# Design review: an antibody Fv against Sneathiella UPF0235 protein CMN55_05465

The starting design is an antibody Fv that meets its target, the UPF0235 protein CMN55_05465 from Sneathiella, with CDR loops from both chains. All structures and outcomes here are model predictions, so experiments might show something different.

Target sequence: MTLPVRRGAAGAFLDIRLTPGAAQNRIEEIFMDGDGRVRLKVKVTAIPEKGKANEALVKLLAKSLKCGKGRIEVAAGKLDRNKTVLVLGDPAETEIDIKKWLETV

Starting design: VH: QVQLLESGGGLVQPGRSLRLSCAASGFTLDDYNMHWVRQPPGKGLEWVSGSFAGSNFAVYADSVKGRFTISRDSAKNSLHLQMNSLRVEDTALYYCAKVGGDTDEPGSGITAFGIWGQGTMVTVSS VL: AIRMTQSPSSLSASVGDRVTITCRASQSISESLNWYQQKPGKAPNLLIYAASDRPSGVPSRFSGSGSGTDFTLTISSLQPEDFATYYCQQSWDYPRTFGGGTKVEIK

The two are predicted to dock like this:
Amino acid sequence: MTLPVRRGAAGAFLDIRLTPGAAQNRIEEIFMDGDGRVRLKVKVTAIPEKGKANEALVKLLAKSLKCGKGRIEVAAGKLDRNKTVLVLGDPAETEIDIKKWLETV
Amino acid sequence: QVQLLESGGGLVQPGRSLRLSCAASGFTLDDYNMHWVRQPPGKGLEWVSGSFAGSNFAVYADSVKGRFTISRDSAKNSLHLQMNSLRVEDTALYYCAKVGGDTDEPGSGITAFGIWGQGTMVTVSS
Amino acid sequence: AIRMTQSPSSLSASVGDRVTITCRASQSISESLNWYQQKPGKAPNLLIYAASDRPSGVPSRFSGSGSGTDFTLTISSLQPEDFATYYCQQSWDYPRTFGGGTKVEIK
């Protein structure tokens, strides 16, 4: 299965399916969506209003990646469960780091 | 009240240096992504550089990469732009910009420039 | 870098007119498109973010739409204080890039 990560100009893009209002904050498995796109499933306890779910997503990813929250931007899907985040850094190095990280979740 | 105040502009000859400062009040600068945006007289907006909360990684426009350095001073709650090897085409009004508006939390997912200073003018002329 | 093409570069309109400004990206940027208003001698102000979201305090006559590559800012009933230059800007990737601007003049 291909990985939900690709190189950008200032880091790497990571494709996410976010489930808000879940019982716990968890980074789960990679899956293929009905549109054929591969995504990382993520659950957060935060409710899906006024950016709270996005804040929780950014915090959870930053903690798991062991990086500052400012390195993680929600590039698309602000009001959508299917999101794209940009993880900032050297593009090639960041893509490699995320691929390795995905093996651990 | 959230405010940004730029300073350090002036008239300089090509090849010289200037250091711009952006004083932040009403919020902790280190919690937010911060950017420099410039506007040559009578022209449009051009993004210059970005600095990201909790990270030493910075990004630059190709036209300034290697010459400009963005940095933060946590003690002064300020953002800086060191501009070396200045060129005539660097002539512009330089704005400091905060990602998100007054009430947006860090990490909210907003990427737009919600708060701007009034700018400091840099003129590079022989 | 993602090129943003804004149209028209200028326009003149009467108070009460419906005004439409367009912005086209050189690649898909999803909905990651912001609009700024800049009045003469002033800093830009955020008008619309995420293609269609209006910050608190922005009048409801301003609306944004679009996704992918084609985006529109609409002023439903132009007011005298809307004389300004409008810029689109993508926040999908770096470098951040702006459109060339649209100067709106009141007849």

Numbering is sequential along each chain. Binder residues are marked heavy or light, and all others belong to the target.

In CDR-L3, light Tyr94 lies against Ala10, Leu86 and Leu88 and hydrogen-bonds to Glu73, which also forms a salt bridge with light Arg96. CDR-L1 hydrogen-bonds to the target backbone at Ala75, Gly77 and Lys78. The heavy chain rests on Glu55, Gly70, Arg71, Glu73, Leu88 and Gly89.

## Round 1: heavy Asp107, light Asp31 and light Leu92

The substitutions are aspartate in place of heavy Gly107, aspartate in place of light Glu31 and leucine in place of light Trp92. The glycine grazes the helix around Glu55, the glutamate bonds to the Gly77 and Lys78 backbone, and the tryptophan covers Phe13, Ala75, Ala76 and Thr84.

The variant ranks higher and becomes the current lead. Heavy Asp107 forms salt bridges with Lys59 and Lys69, despite lying near the acidic Glu55. Light Asp31 keeps the backbone bonds, while light Leu92 rests on Ala75. The new charge pairs may contribute, but no substitution is isolated.

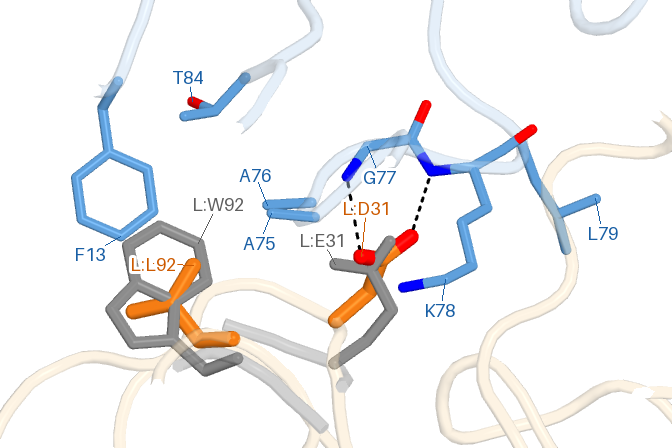
Light Leu92 and light Asp31 near target Phe13, Ala75, Gly77 and Lys78, with old side chains gray, new ones orange and target residues blue. In every panel, a dashed line is a polar contact in that particular model; the text follows the consensus of the predictions, so the two can differ.

## Round 2: heavy Val33 and light Glu50

Valine goes in place of heavy Asn33, which skims Gly70 and Glu73, and glutamate in place of light Ala50, which contacts Lys78.

The pair is expected to hurt and is dropped. The valine makes only glancing contact, and the glutamate meets Lys78 without a salt bridge. Light Tyr94 loses its packing against Glu73, a possible source of the cost.

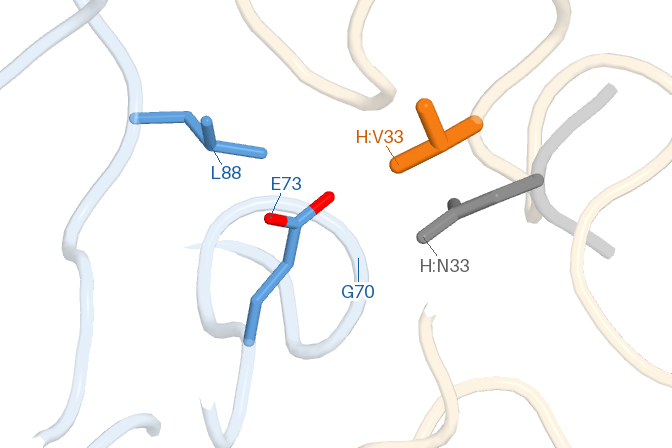
Valine in place of heavy Asn33, near target Gly70, Glu73 and Leu88.

## Round 3: heavy Ile33, heavy Leu52 and heavy Leu111

This round puts isoleucine in place of heavy Asn33, near Gly70, and leucine in place of both heavy Phe52, on Leu88, and heavy Thr111, on Glu73 and Lys78.

It ranks lower, so the lead stands. Heavy Leu52 still reaches Leu88, and both other new side chains press on Glu73. Surrounding that carboxylate with hydrocarbon may be unfavorable.

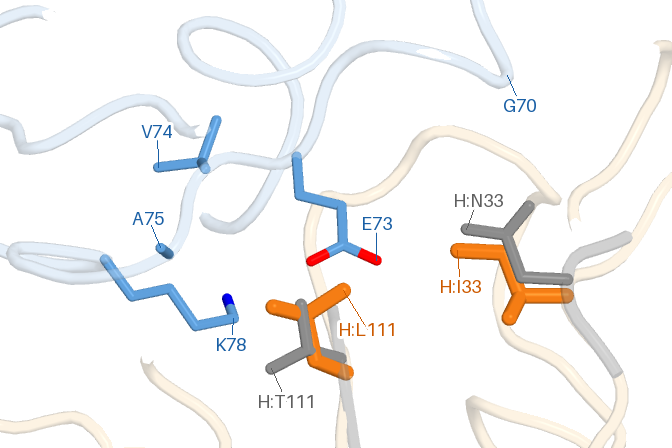
Heavy Leu111 and heavy Ile33 near target Gly70, Glu73 and Lys78.

## Round 4: heavy Ile57, heavy Tyr109 and light Phe53

Isoleucine goes in place of heavy Phe57, which contacts Ala10, Leu88 and Gly89. With it come tyrosine in place of the scarcely engaged heavy Gly109 and phenylalanine in place of light Asp53, on Leu79.

The set ranks about level and is not kept. The isoleucine trades Ala10 for Arg71, and the phenylalanine stays on Leu79. The tyrosine reaches Glu55 and Val58 and hydrogen-bonds to Lys69, yet these added contacts bring no net gain.

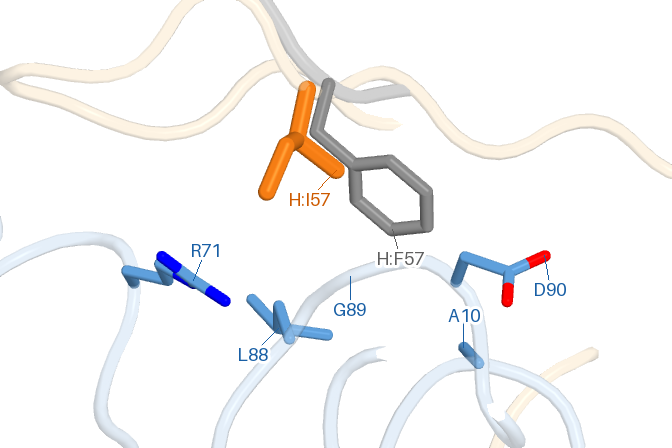
Isoleucine in place of heavy Phe57, near target Ala10, Arg71 and Leu88.

## Round 5: light His53

Histidine is tried in place of light Asp53, which leans on Leu79.

It is predicted to be tolerated, without displacing the lead. The histidine only brushes Leu79, suggesting that this contact matters little.

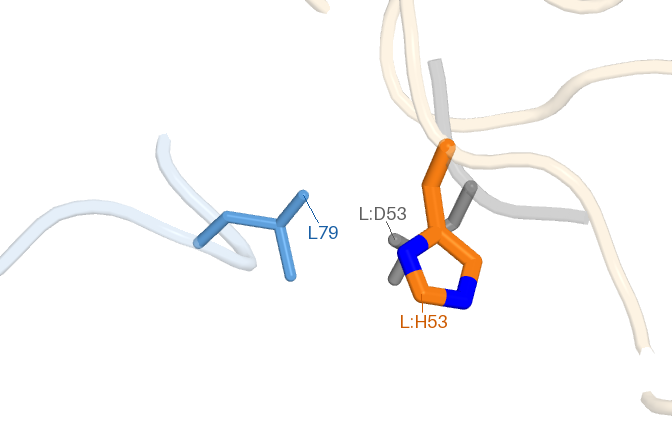
Histidine in place of light Asp53, beside target Leu79.

## Round 6: light Ala91 and light Lys96

Alanine goes in place of light Ser91, which grazes Ala75 and Lys78, and lysine in place of light Arg96, the salt-bridge partner of Glu73.

The pair is predicted to be advantageous and joins the lead. Lysine preserves the salt bridge, and alanine remains marginal at Ala75. Such similar contacts do not explain the gain.

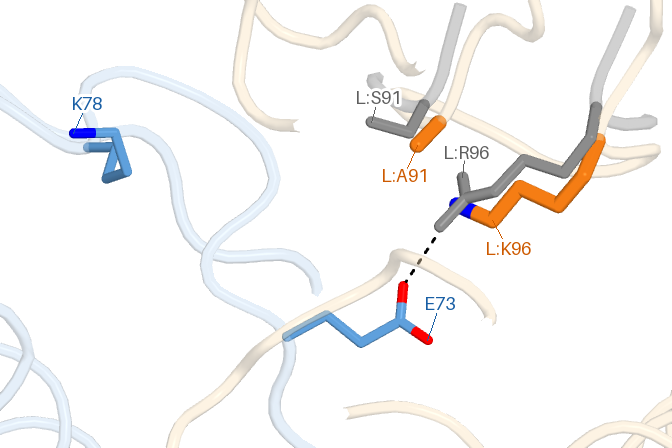
Light Lys96 and light Ala91 near target Glu73 and Lys78.

## Round 7: heavy Ala52

The sole substitution is alanine in place of heavy Phe52, whose ring lies against Leu88.

This design is predicted to bind better and becomes the current lead. The alanine touches Arg71. Heavy Glu105 and heavy Asp107 ease away from Glu55, although the latter also loses contact with Lys69. Removing the ring may let the heavy chain settle with less charge repulsion.

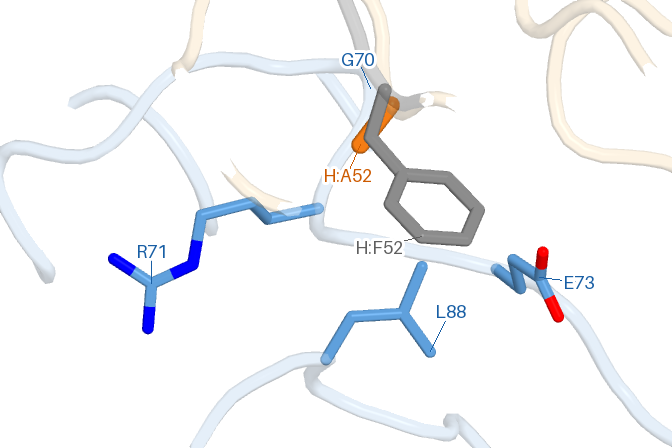
Alanine in place of heavy Phe52, near target Arg71 and Leu88.

## Round 8: light Met94

Methionine goes in place of light Tyr94, which spans Ala10, Leu86 and Leu88 and hydrogen-bonds to Glu73.

The variant ranks worse and is set aside. Methionine retains only Ala10, and a new bond from light Asp93 to that residue's backbone does not compensate. Tyrosine probably suits this site because it supplies both a broad ring and a hydroxyl.

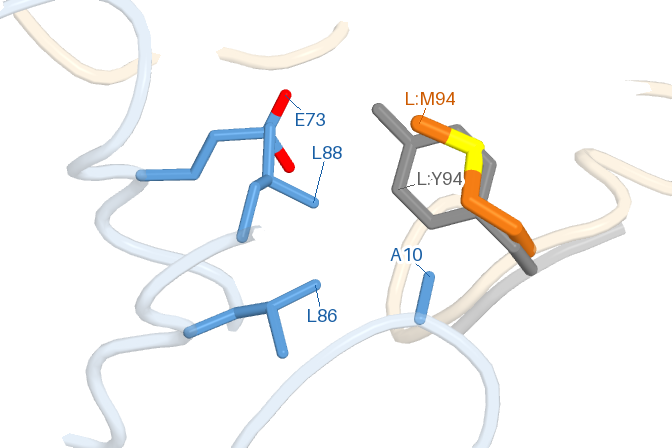
Methionine in place of light Tyr94, near target Ala10, Glu73, Leu86 and Leu88.

## Round 9: heavy Leu110, light Glu31 and light Trp92

Leucine in place of heavy Ile110, which touches Lys78, accompanies two reversions. These are glutamate in place of light Asp31, bonded to the Gly77 and Lys78 backbone, and tryptophan in place of light Leu92, on Phe13 and Ala75.

The ranking hardly moves, and the lead stays. Tryptophan regains Ala76 and Thr84, while the leucine and glutamate both let go of Lys78. Gains and losses may cancel.

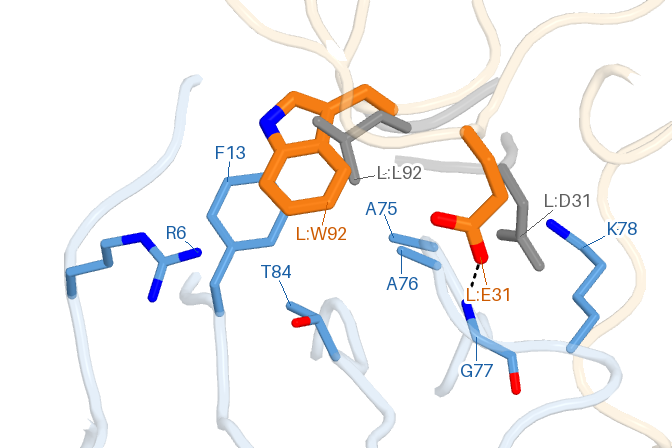
Light Trp92 and light Glu31 near target Phe13, Ala76, Gly77 and Thr84.

## Round 10: heavy Asn53, light Ile91 and light Lys94

Asparagine goes in place of heavy Ala53, whose backbone bonds to that of Gly70. The round adds isoleucine in place of light Ala91, near Ala75, and lysine in place of light Tyr94, on Glu73 and the neighboring leucines.

The design ranks far lower and is discarded. Its pose is too uncertain to read contacts from. Losing the tyrosine plausibly contributes, but the other substitutions may too.

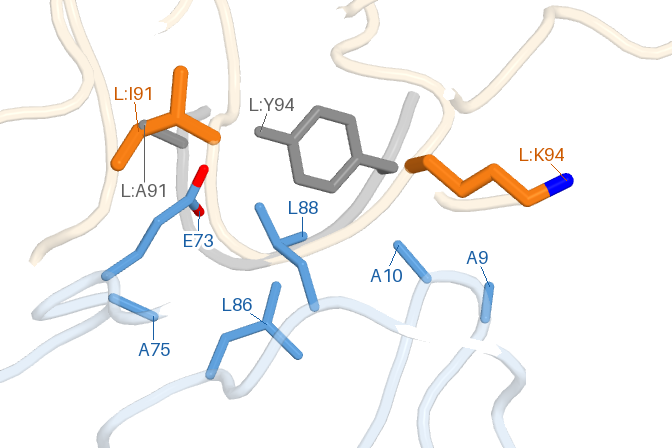
Light Lys94 and light Ile91, with target Ala10, Glu73, Ala75 and Leu88.

## Round 11: light Tyr31

Tyrosine is tried in place of light Asp31, which hydrogen-bonds to the Gly77 and Lys78 backbone.

The variant is predicted to bind worse and is not kept. Tyrosine finds no lasting contact, though light Ser52 picks up a bond to Lys78. This target loop appears to prefer a carboxylate, which can accept bonds from backbone amides.

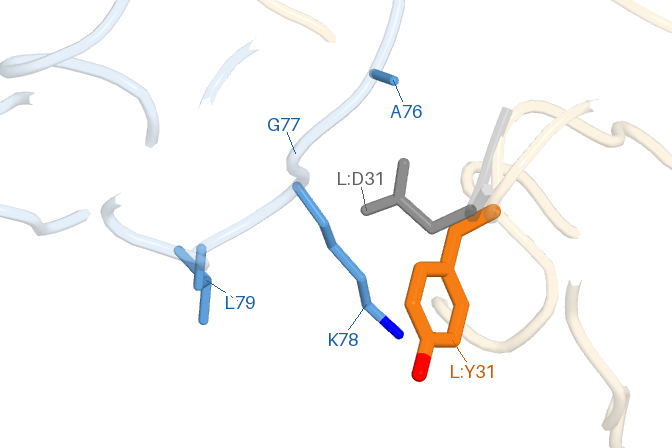
Tyrosine in place of light Asp31, near target Gly77 and Lys78.

## Round 12: light Ser53

Serine goes in place of light Asp53, which rests against Leu79.

The change is predicted to be neutral, leaving the lead as it is. Serine scarcely reaches Leu79, again suggesting a permissive position.

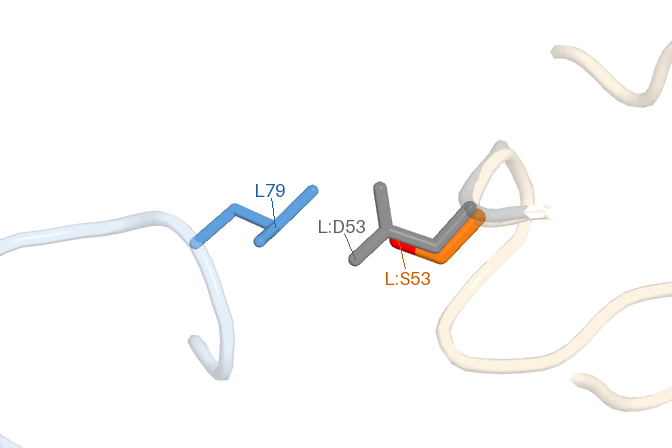
Serine in place of light Asp53, beside target Leu79.

## Round 13: heavy Tyr52, heavy Ser107 and light Leu94

This round puts tyrosine in place of heavy Ala52, on Arg71, and serine in place of heavy Asp107, now just grazing Gly51 and Asn54. Leucine goes in place of light Tyr94, the hydrogen-bond partner of Glu73.

The set is predicted to be severely damaging and is dropped. Heavy Tyr52 reaches Leu88 and heavy Ser107 meets Val58, but light Leu94 holds only Ala10, and heavy Asn33 loses Gly70. Both the restored bulk at heavy 52 and the missing light-chain ring are plausible causes.

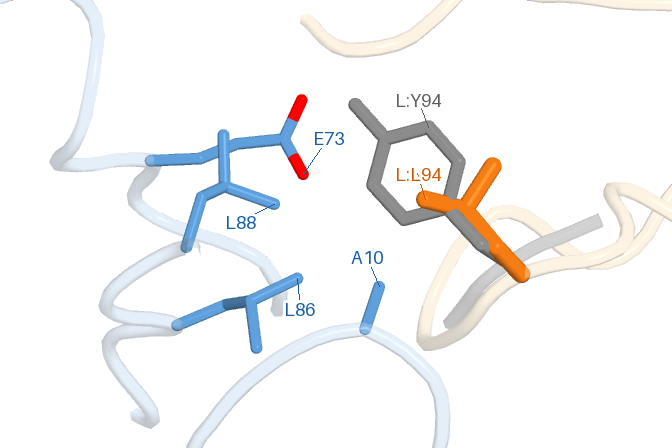
Leucine in place of light Tyr94, near target Ala10, Glu73, Leu86 and Leu88.

## Round 14: heavy Lys55 and light Gly91

Lysine goes in place of heavy Ser55, which contacts Arg71, and glycine in place of light Ala91, which skims Ala75.

The pair ranks lower, so neither is kept. Glycine stays near Ala75, while lysine has no stable partner. Repulsion from Arg71 or a looser CDR-L3 could be responsible.

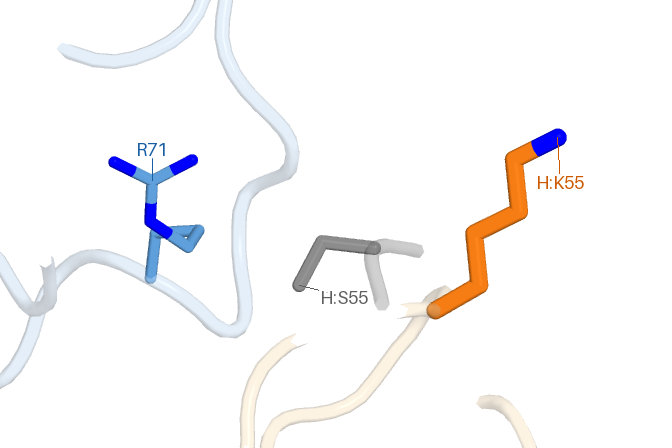
Lysine in place of heavy Ser55, near target Arg71.

## Round 15: heavy Glu33

Glutamate is tried in place of heavy Asn33, which in the current lead sits against Gly70 and bonds to its backbone.

It is expected to hurt greatly and is rejected. The bond disappears, and the new carboxylate lies near Glu73. Heavy Ser55 loses Arg71 and heavy Thr111 loses Glu73, consistent with repulsion shifting the heavy chain.

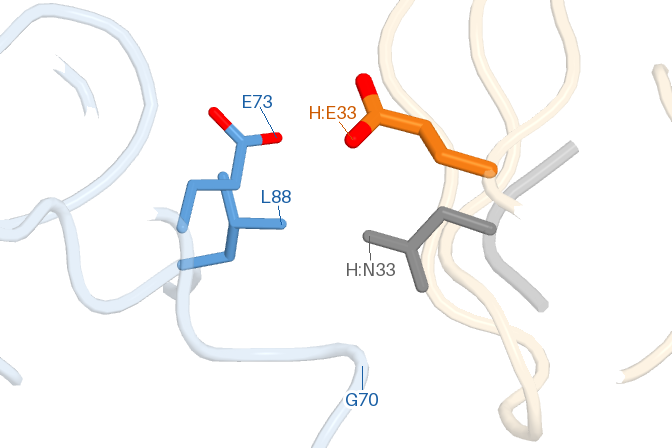
Glutamate in place of heavy Asn33, near target Gly70 and Glu73.

## Round 16: heavy Tyr33, heavy Asp54 and heavy Ala109

The substitutions are tyrosine in place of heavy Asn33, aspartate in place of heavy Gly54 and alanine in place of heavy Gly109. The asparagine bonds to Gly70, the first glycine brushes Gly68, and the second brushes Val58 and Val74.

The variant ranks worse, and the lead holds. Tyrosine bonds to the Gly70 and Ile72 backbone and alanine meets Asn54, but aspartate finds no partner and heavy Ser55 loses Arg71. A disturbed CDR-H2 may outweigh the new contacts.

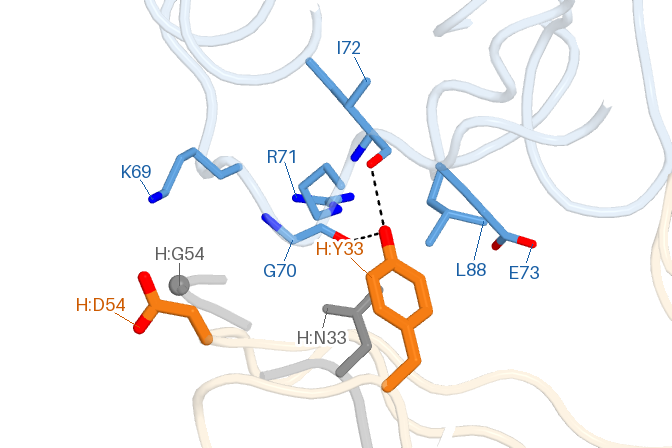
Heavy Tyr33 and heavy Asp54 near target Gly70, Arg71 and Ile72.

## Round 17: light Ile32 and light Gly91

Isoleucine goes in place of light Ser32, which hydrogen-bonds to the Ala75 backbone, and glycine in place of light Ala91, marginal at the same residue.

This design is predicted to bind far worse and is discarded. Isoleucine touches Ala75 but cannot replace the hydroxyl's bond, and glycine loses contact. The missing bond is a likely cost, though the glycine, also present in round 14, may share the blame.

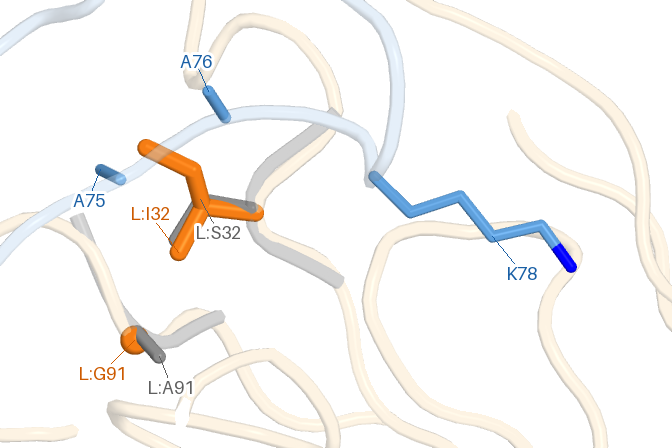
Light Ile32 and light Gly91 near target Ala75, Ala76 and Lys78.

## Round 18: light Ile52

Isoleucine is tried in place of light Ser52, which has no consistent target contact.

It ranks about the same and is not adopted. The isoleucine reaches Leu79, where extra packing seems to offer little.

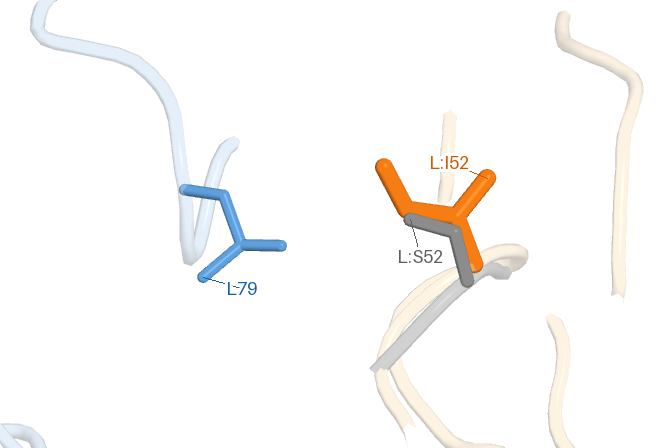
Isoleucine in place of light Ser52, beside target Leu79.

## The resulting design

The best design is the lead from round 7, which ranks far higher than the start and has a confidently predicted interface. It carries heavy Ala52, heavy Asp107, light Asp31, light Ala91, light Leu92 and light Lys96.

Final design: VH: QVQLLESGGGLVQPGRSLRLSCAASGFTLDDYNMHWVRQPPGKGLEWVSGSAAGSNFAVYADSVKGRFTISRDSAKNSLHLQMNSLRVEDTALYYCAKVGGDTDEPDSGITAFGIWGQGTMVTVSS VL: AIRMTQSPSSLSASVGDRVTITCRASQSISDSLNWYQQKPGKAPNLLIYAASDRPSGVPSRFSGSGSGTDFTLTISSLQPEDFATYYCQQALDYPKTFGGGTKVEIK

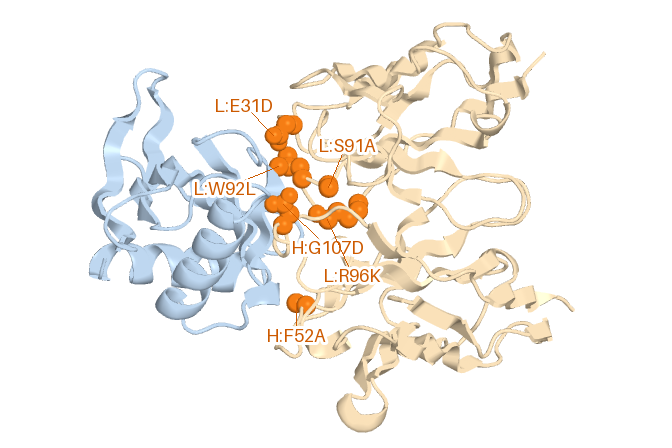
The whole final complex, with the target pale blue, the binder pale orange and side chains that differ from the start as orange spheres.

## What the target wants from a binder

The predictions favor an interface organized around Glu73. Tyrosine at light 94 hydrogen-bonds to it while covering Ala10, Leu86 and Leu88, and every variant lacking that tyrosine ranks lower. A positive side chain at light 96 supplies the salt bridge.

The target's exposed backbone appears to want compact polar partners: a carboxylate at light 31 for Gly77 and Lys78, serine at light 32 for Ala75, and asparagine at heavy 33 for Gly70. Near Arg71, small residues are favored, with the clearest evidence for alanine at heavy 52. Heavy Asp107, light Ala91 and light Leu92 arrive only in combinations, so their individual value is unresolved.

The predictions argue against an acid at heavy 33, aromatic bulk at heavy 52 or light 31 and, less certainly, glycine at light 91 or lysine at heavy 55. Light 52 and light 53 tolerate the substitutions tried, but hydrophobic side chains there bring no predicted gain in binding.